# Reshaping a minibinder for CsoR, swap by swap

CsoR is a bacterial copper-sensing transcriptional repressor, and this version comes from the Terrabacteria group. The site studied here is a mostly helical surface of leucines, isoleucines and valine, bordered by charged side chains.

Target sequence: MLADHKSVKRKLNIIKGQIEGLINMVDEDRYCIEISDQVLAAIGLLKSVNKEVINAHLEGCVVKALNSSNEDEIKAKIDEISTTLNKLLK

Starting minibinder, 75 residues long: DSEEEIKALEKEEKEAKKALKKAKKALKKAEKAMKKDGKKSKKDKKKIKKLRILILILLIGLINIKLQIIDMQDA

Backbone model:
Amino acid sequence: MLADHKSVKRKLNIIKGQIEGLINMVDEDRYCIEISDQVLAAIGLLKSVNKEVINAHLEGCVVKALNSSNEDEIKAKIDEISTTLNKLLK
Amino acid sequence: DSEEEIKALEKEEKEAKKALKKAKKALKKAEKAMKKDGKKSKKDKKKIKKLRILILILLIGLINIKLQIIDMQDA
């Protein structure tokens, strides 16, 4: 993984705390909108982690292609990234 | 306000798709010309590599635009 491990783990640890807080809110029978707002906050941070991991990988693909003299390696990266784009279109 | 941002992202996506089509067409043309000549010059290989890297950059741009639109749709 090319993404900064410290940054990714820090965000995941924050999410872990958010999940523990959500469990406590359920135990306290908190108002459903309050629980929903915290669920949405956790979803937002998970999306941020996914973007960070994906963007670091994509950046590495460009650097590798720029430094490569191997035509087949560059074509393989194009195919990989095209597949990723098609998955997002679903 | 978020509707305006989605419209701007959709415009960027359309422009990037158009640029991707042009780059793919230029790549096919350059590959066909190199095969027809039968001689693989350094100039032809350099042009083809530049076009492939341009396609890669455009695909990455499209992925980033899609990730932003998905993020806004789940808000």

The binder began with its second helix lying along the target's hydrophobic L58, V62, I78, I81, L85 and L88. At one end, binder R52 formed a salt bridge with target E71. At the other, binder D71 and D74 paired with target K51 and K47.

Each mutant was built from, and compared with, the best design so far, called the template. Swaps always refer to binder residues. All structures and binding outcomes here were computed, not measured.

## R52K+L67E+D74Q

In this mutant, the predicted bond with the target was far weaker than in the template. R52 and D74 had both formed salt bridges, while L67 had rested against target K51 and L88. The mutant had no reliable placement. A charge beside L88 and the loss of an acid beside target K47 are both plausible costs, but the swaps cannot be judged separately.

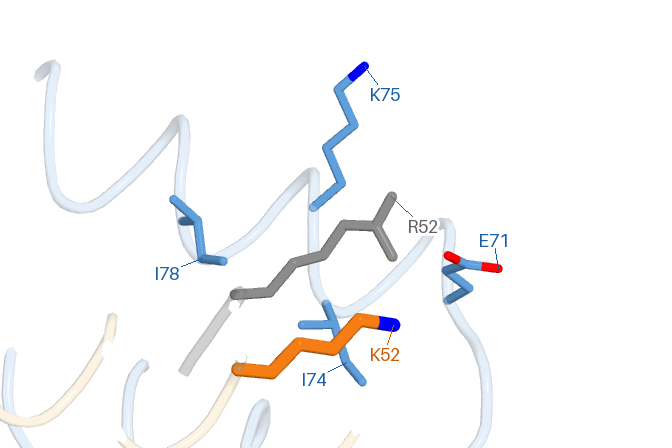
R52K beside target E71, I74, K75 and I78, with the old side chain gray, the new one orange and target residues blue. Here and below, any dashes link polar atoms that lie close in one sampled model; the text counts only contacts that most of the models share.

## L56F+N64S

With L56F+N64S present, modelled binding appeared greatly diminished. L56 had nestled among target V62, I78 and I81, whereas N64 had only grazed target N55. No clear binding arrangement emerged, so it is only an inference that phenylalanine was too bulky for leucine's place.

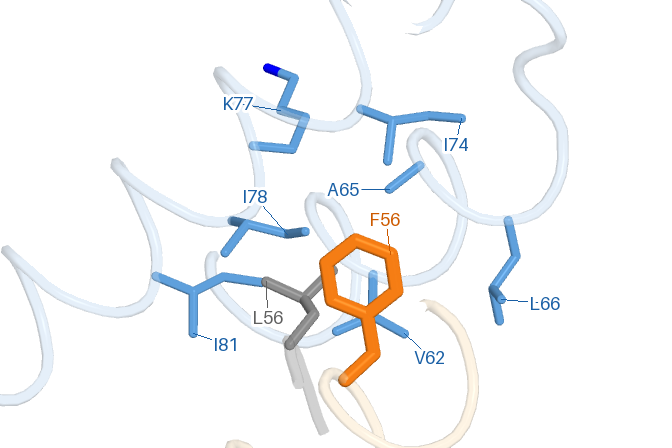
L56F among target V62, A65, I78 and I81.

## I55V+I60D+I70V

I55V+I60D+I70V appeared to impair predicted binding, and the binder's position became uncertain. I55 had touched target I78, I60 had met target L58, and I70 had made only glancing contact. Aspartate is the natural suspect, since burying a charge against leucine is costly, though the shorter valines may have contributed.

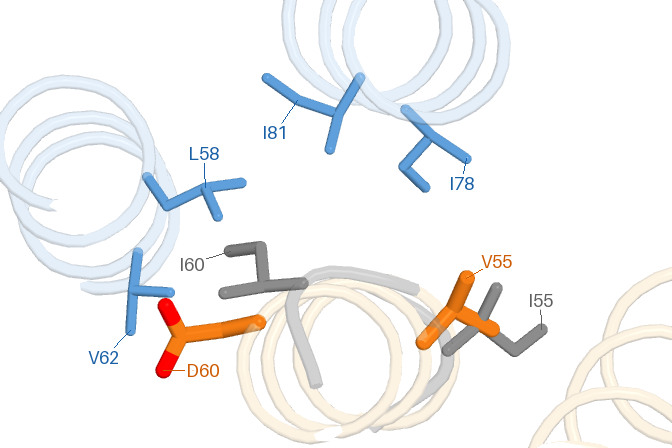
I60D and I55V with target L58, V62, I78 and I81.

## I60A+K66Q

Honestly, the I60A+K66Q mutant looked like an improvement in the predictions. A60 still met target L58, and Q66 still met target L89. Elsewhere, binder I57, I63 and L67 picked up target V62, I81 and I54, respectively, while binder L59 let go of I81. A smaller residue at 60 may have let the helix settle differently, although neither swap was tried alone. This became the template.

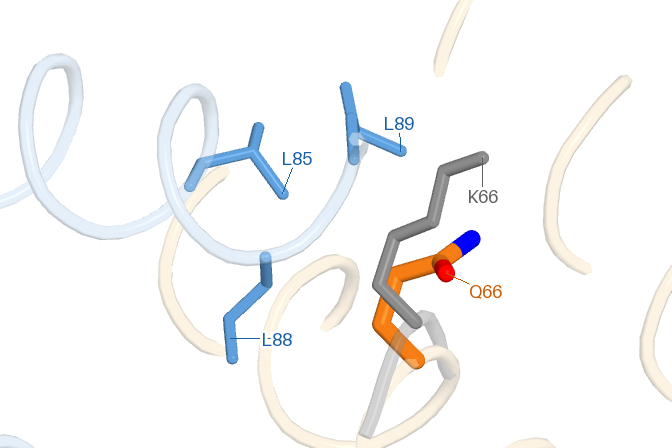
K66Q near target L85, L88 and L89.

## K46R+K49R+I63T

With these swaps in place, the binder was predicted to hold the target better. R49 kept lysine's hydrogen bonds to the backbone of target L66 and S68, added one to A65, and leaned on target E71 instead of I74. Arginine's broad, hydrogen-donating tip suits exposed backbone carbonyls, which may explain the gain.

R46 made no lasting contact. T63 kept target L58 but gave up I81, T84, L85 and L88, while binder L59 regained I81 and binder I70 reached L88. All three swaps were carried forward.

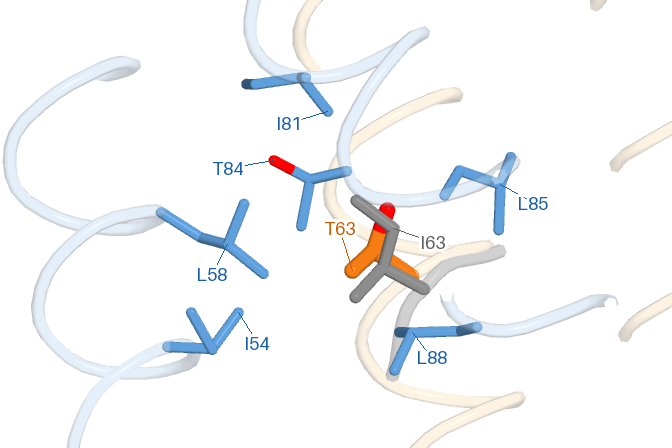
I63T with target L58, I81, T84, L85 and L88.

## R49A+R52E+T63S

The computed bond with the target was much weaker in this mutant, which found no convincing position. Alanine cannot make the hydrogen bonds that R49 had offered the target backbone, and R52E put an acid where arginine had paired with target E71. Either could have loosened this end of the interface. T63S also removed a methyl group near target L58.

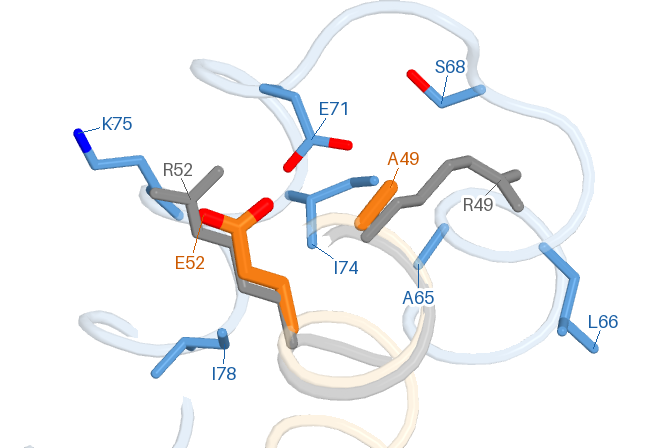
R49A and R52E, with the mutant laid onto the earlier design's pose, near target L66, S68, E71 and K75.

## L56V+D71V

In the presence of L56V+D71V, predicted binding appeared enhanced. In the template, L56 had lain against target K77, I78 and I81, whereas V56 sat against V62, A65 and I78. V71 gave up the salt bridge to target K51 but lay against both K47 and K51, whose long hydrocarbon stems can suit a nonpolar neighbor.

Binder R52 and I53 also gained contact with target I74 and A65, though a few contacts slipped, including R49's hydrogen bond to A65. A snugger fit may have outweighed those losses. Both valines joined the template.

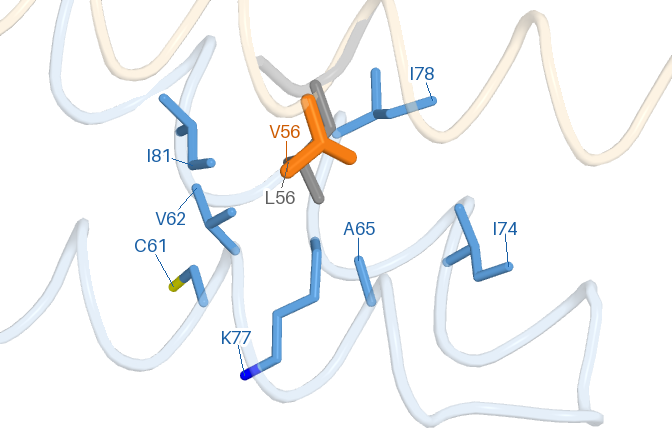
L56V among target V62, A65, K77, I78 and I81.

## L59V+I70W+V71W

These swaps appeared to impair modelled binding severely, leaving no trustworthy complex. L59 had touched target I78 and I81, I70 had met target K47 and L88, and V71 had met K47 and K51. Adjacent tryptophans may have crowded this end of the site, while the shorter V59 may have lost its reach.

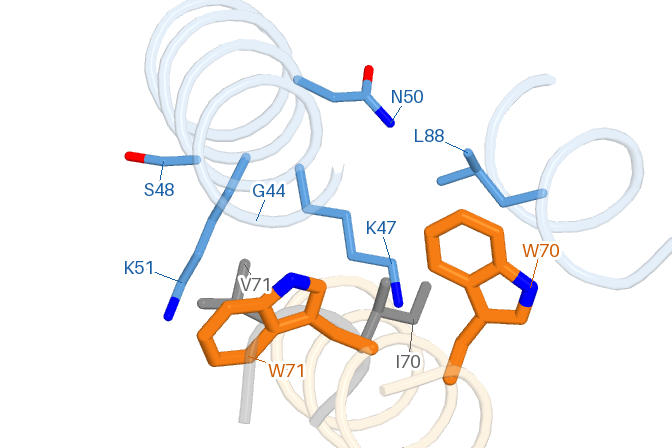
V71W and I70W near target K47, K51 and L88.

## E10K+I48V+T63V

Frankly, the E10K+I48V+T63V mutant looked like a wash in the predictions. Positions 10 and 48 had no stable contact before or after. V63 kept target L58 and added T84, L85 and L88, and binder Q66 also reached L88. The contacts do not explain why this extra packing brought no gain. The template kept T63.

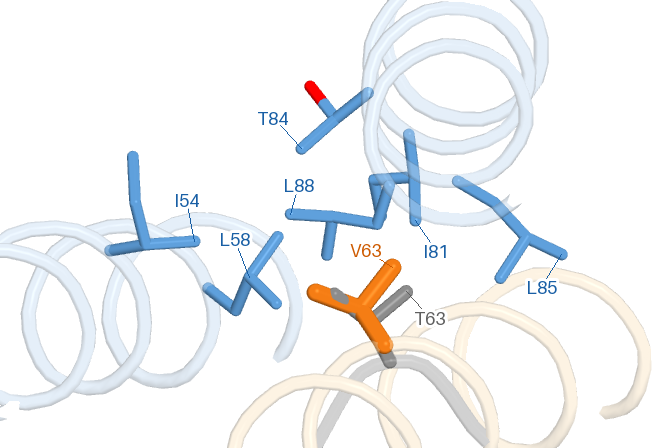
T63V with target L58, T84, L85 and L88.

## N64D+L67F+V71A

With N64D+L67F+V71A in place, the binder was expected to bind far worse, and it could not be placed reliably. N64 had hydrogen-bonded to target N55, L67 had fitted among target K51, I54 and L88, and V71 had covered target K47 and K51. A new charge, a larger ring and a shortened side chain could each have disturbed that patch.

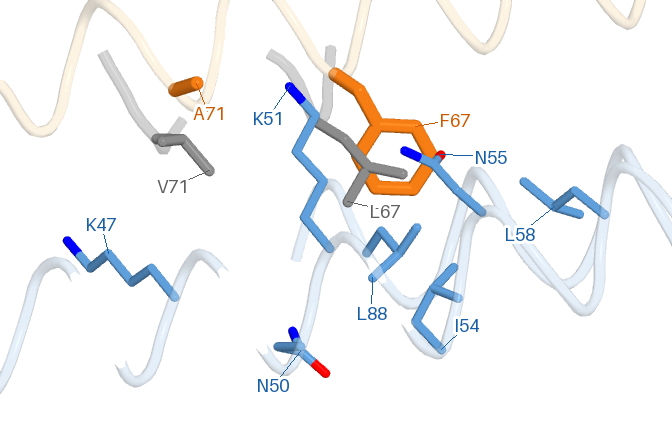
L67F and V71A near target K47, K51, I54 and L88.

## I53M+V56P+Q66Y

In this mutant, the predicted grip on the target was far weaker than the template's, with no settled pose. I53 had touched target A65, L66 and I74, V56 had met target V62, A65 and I78, and Q66 had met target L89. Proline is the likeliest culprit, because it breaks backbone hydrogen bonding in the middle of a helix, but the other swaps cannot be cleared.

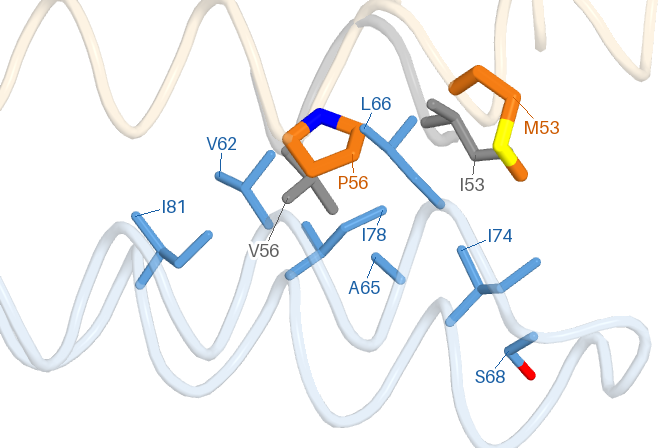
V56P and I53M with target V62, A65, L66, I74 and I78.

## R52N+I57A

With R52N+I57A present, computed binding appeared diminished. N52 still touched target K75 and I78, but it lost I74 and traded the salt bridge with target E71 for a hydrogen bond. A57 lost isoleucine's faint touch on target V62. A new salt bridge from binder E31 to target K75 evidently did not compensate, suggesting that arginine's reach and charge were useful.

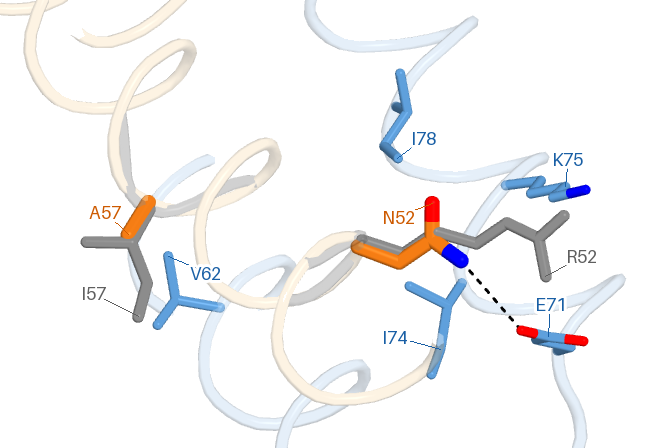
R52N and I57A near target V62, E71, I74, K75 and I78.

## N64L+V71L

N64L+V71L appeared to hurt predicted binding badly. Position 64 left its hydrogen bond with target N55 and met target L85 instead, while L71 lost valine's hold on target K47 and K51. Binder R49, I53 and A60 also lost packing against target E71, A65 and L58, respectively. The new leucines may have pulled the helix out of alignment.

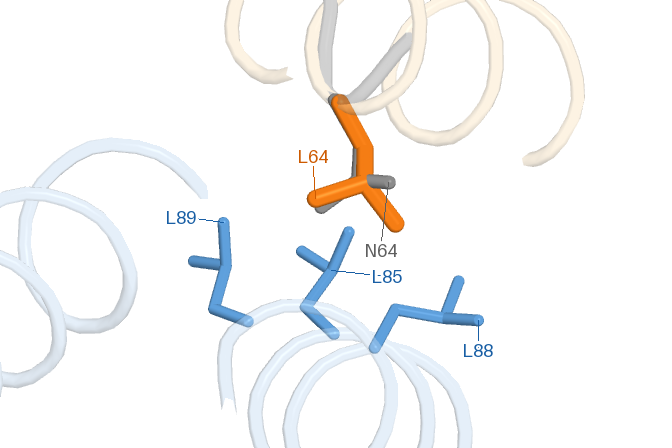
N64L, with the old binder laid onto the new pose, near target L85, L88 and L89.

## L54K+N64R+A75Q

The L54K+N64R+A75Q mutant looked like a step forward in the modelling. R64 rested against target N55 in place of the earlier hydrogen bond, while positions 54 and 75 had no steady contact in either design. The contacts offer little explanation, though lysine may suit a position outside the interface better than leucine did. This became the template.

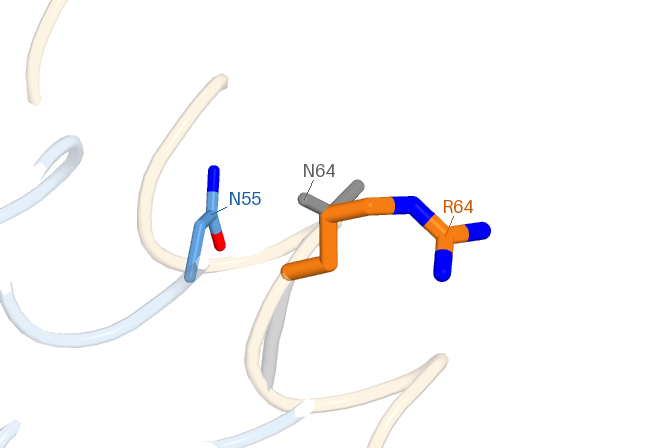
N64R beside target N55.

## I57N+L67F+V71I

Carrying these swaps, the binder was predicted to bind much worse and had no dependable placement. I57 had only brushed target V62, whereas L67 had sat among target K51, I54 and L88, and V71 against K47 and K51. L67F had now featured in two large setbacks, hinting at a poor fit for the ring, but position 71 had changed both times too.

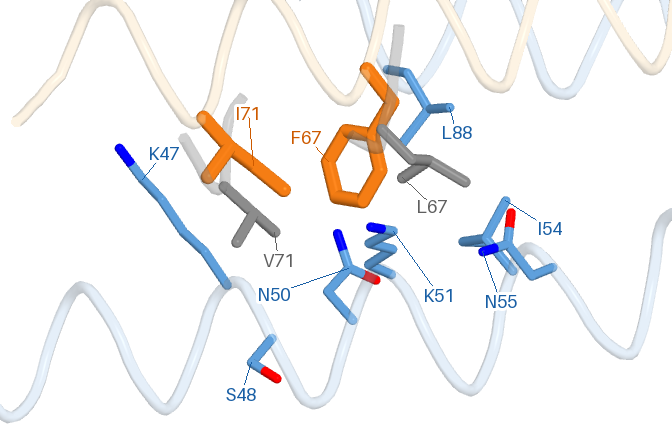
L67F and V71I near target K47, K51, I54 and L88.

## K47T+Q68N

In the K47T+Q68N mutant, the modelled bond was about as strong as in the template. Binder position 47 had no lasting contact with either side chain, and N68 preserved glutamine's hydrogen bond to target K51. That fits an essentially unchanged interface, and the template stayed as it was.

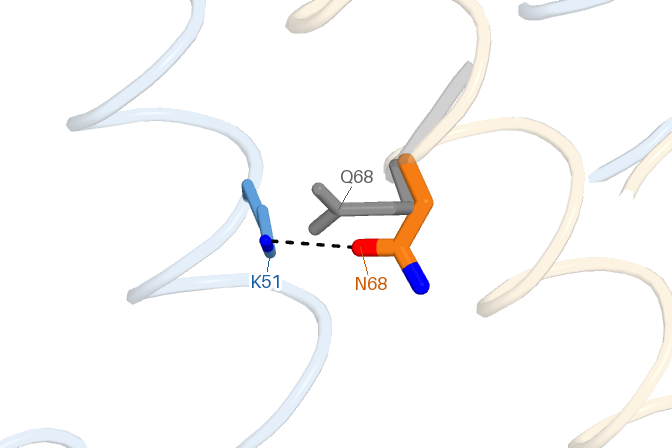
Q68N beside target K51.

## E13Q+Q68N+D74A

In the presence of these swaps, predicted binding appeared enhanced. Q13 grazed target L89 as glutamate had, and N68 kept the hydrogen bond to target K51. A74 gave up the salt bridge with target K47 and merely brushed G44 and K47, while binder Q66 gained a hydrogen bond to the backbone of target L88.

Since Q68N had been part of a neutral mutant, removing one or both acids may have mattered more. All three swaps were kept.

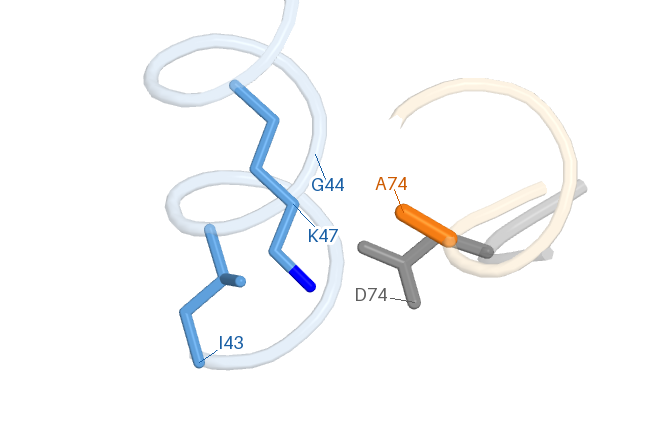
D74A near target I43, G44 and K47.

## The final design

That last mutant was the best overall, with predicted binding far better than the start's and a confidently modelled interface. It carried E13Q+K46R+K49R+L54K+L56V+I60A+I63T+N64R+K66Q+Q68N+D71V+D74A+A75Q.

Final sequence: DSEEEIKALEKEQKEAKKALKKAKKALKKAEKAMKKDGKKSKKDKRKIRKLRIKIVILLAGLTRIQLNIIVMQAQ

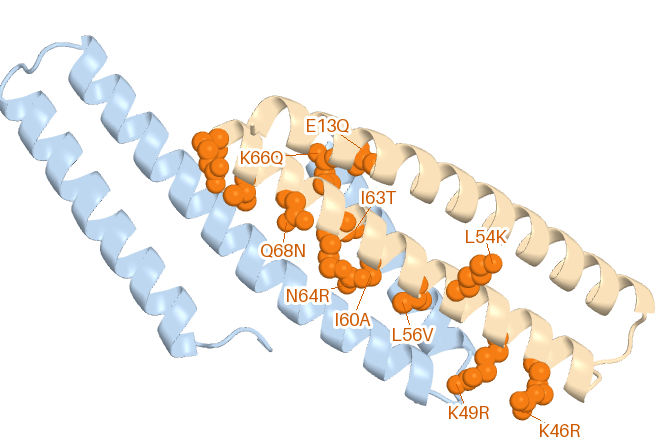
The whole final complex, with the target pale blue, the binder pale orange and side chains that differ from the start as orange spheres.

## What CsoR wants from a binder

The predictions favored a helix with a mostly aliphatic face of modest bulk. Binder I53, I55, V56 and L59 covered target V62, A65, L66, I78 and I81. Small A60 and T63 met target L58, with valine serving about as well at 63. Binder L62, L67 and I70 continued the strip across target L85, I54 and L88.

At one end, they favored long, positive side chains: R49 for the backbone of target L66 and S68, and both R49 and R52 for target E71. Toward the other, they favored neutral amides, with Q66 bonding to target L88 and N68 to target K51, plus arginine or asparagine at 64 beside target N55. Valine at 71 lay against target K47 and K51, and the original salt bridges to those lysines were dispensable.

Because swaps came in groups, the warnings are inferences. The predictions went against mutants with aromatic rings at binder positions 56, 66, 67, 70 or 71, acids at 52, 60, 64 or 67, leucine at 64, or proline within the binding helix.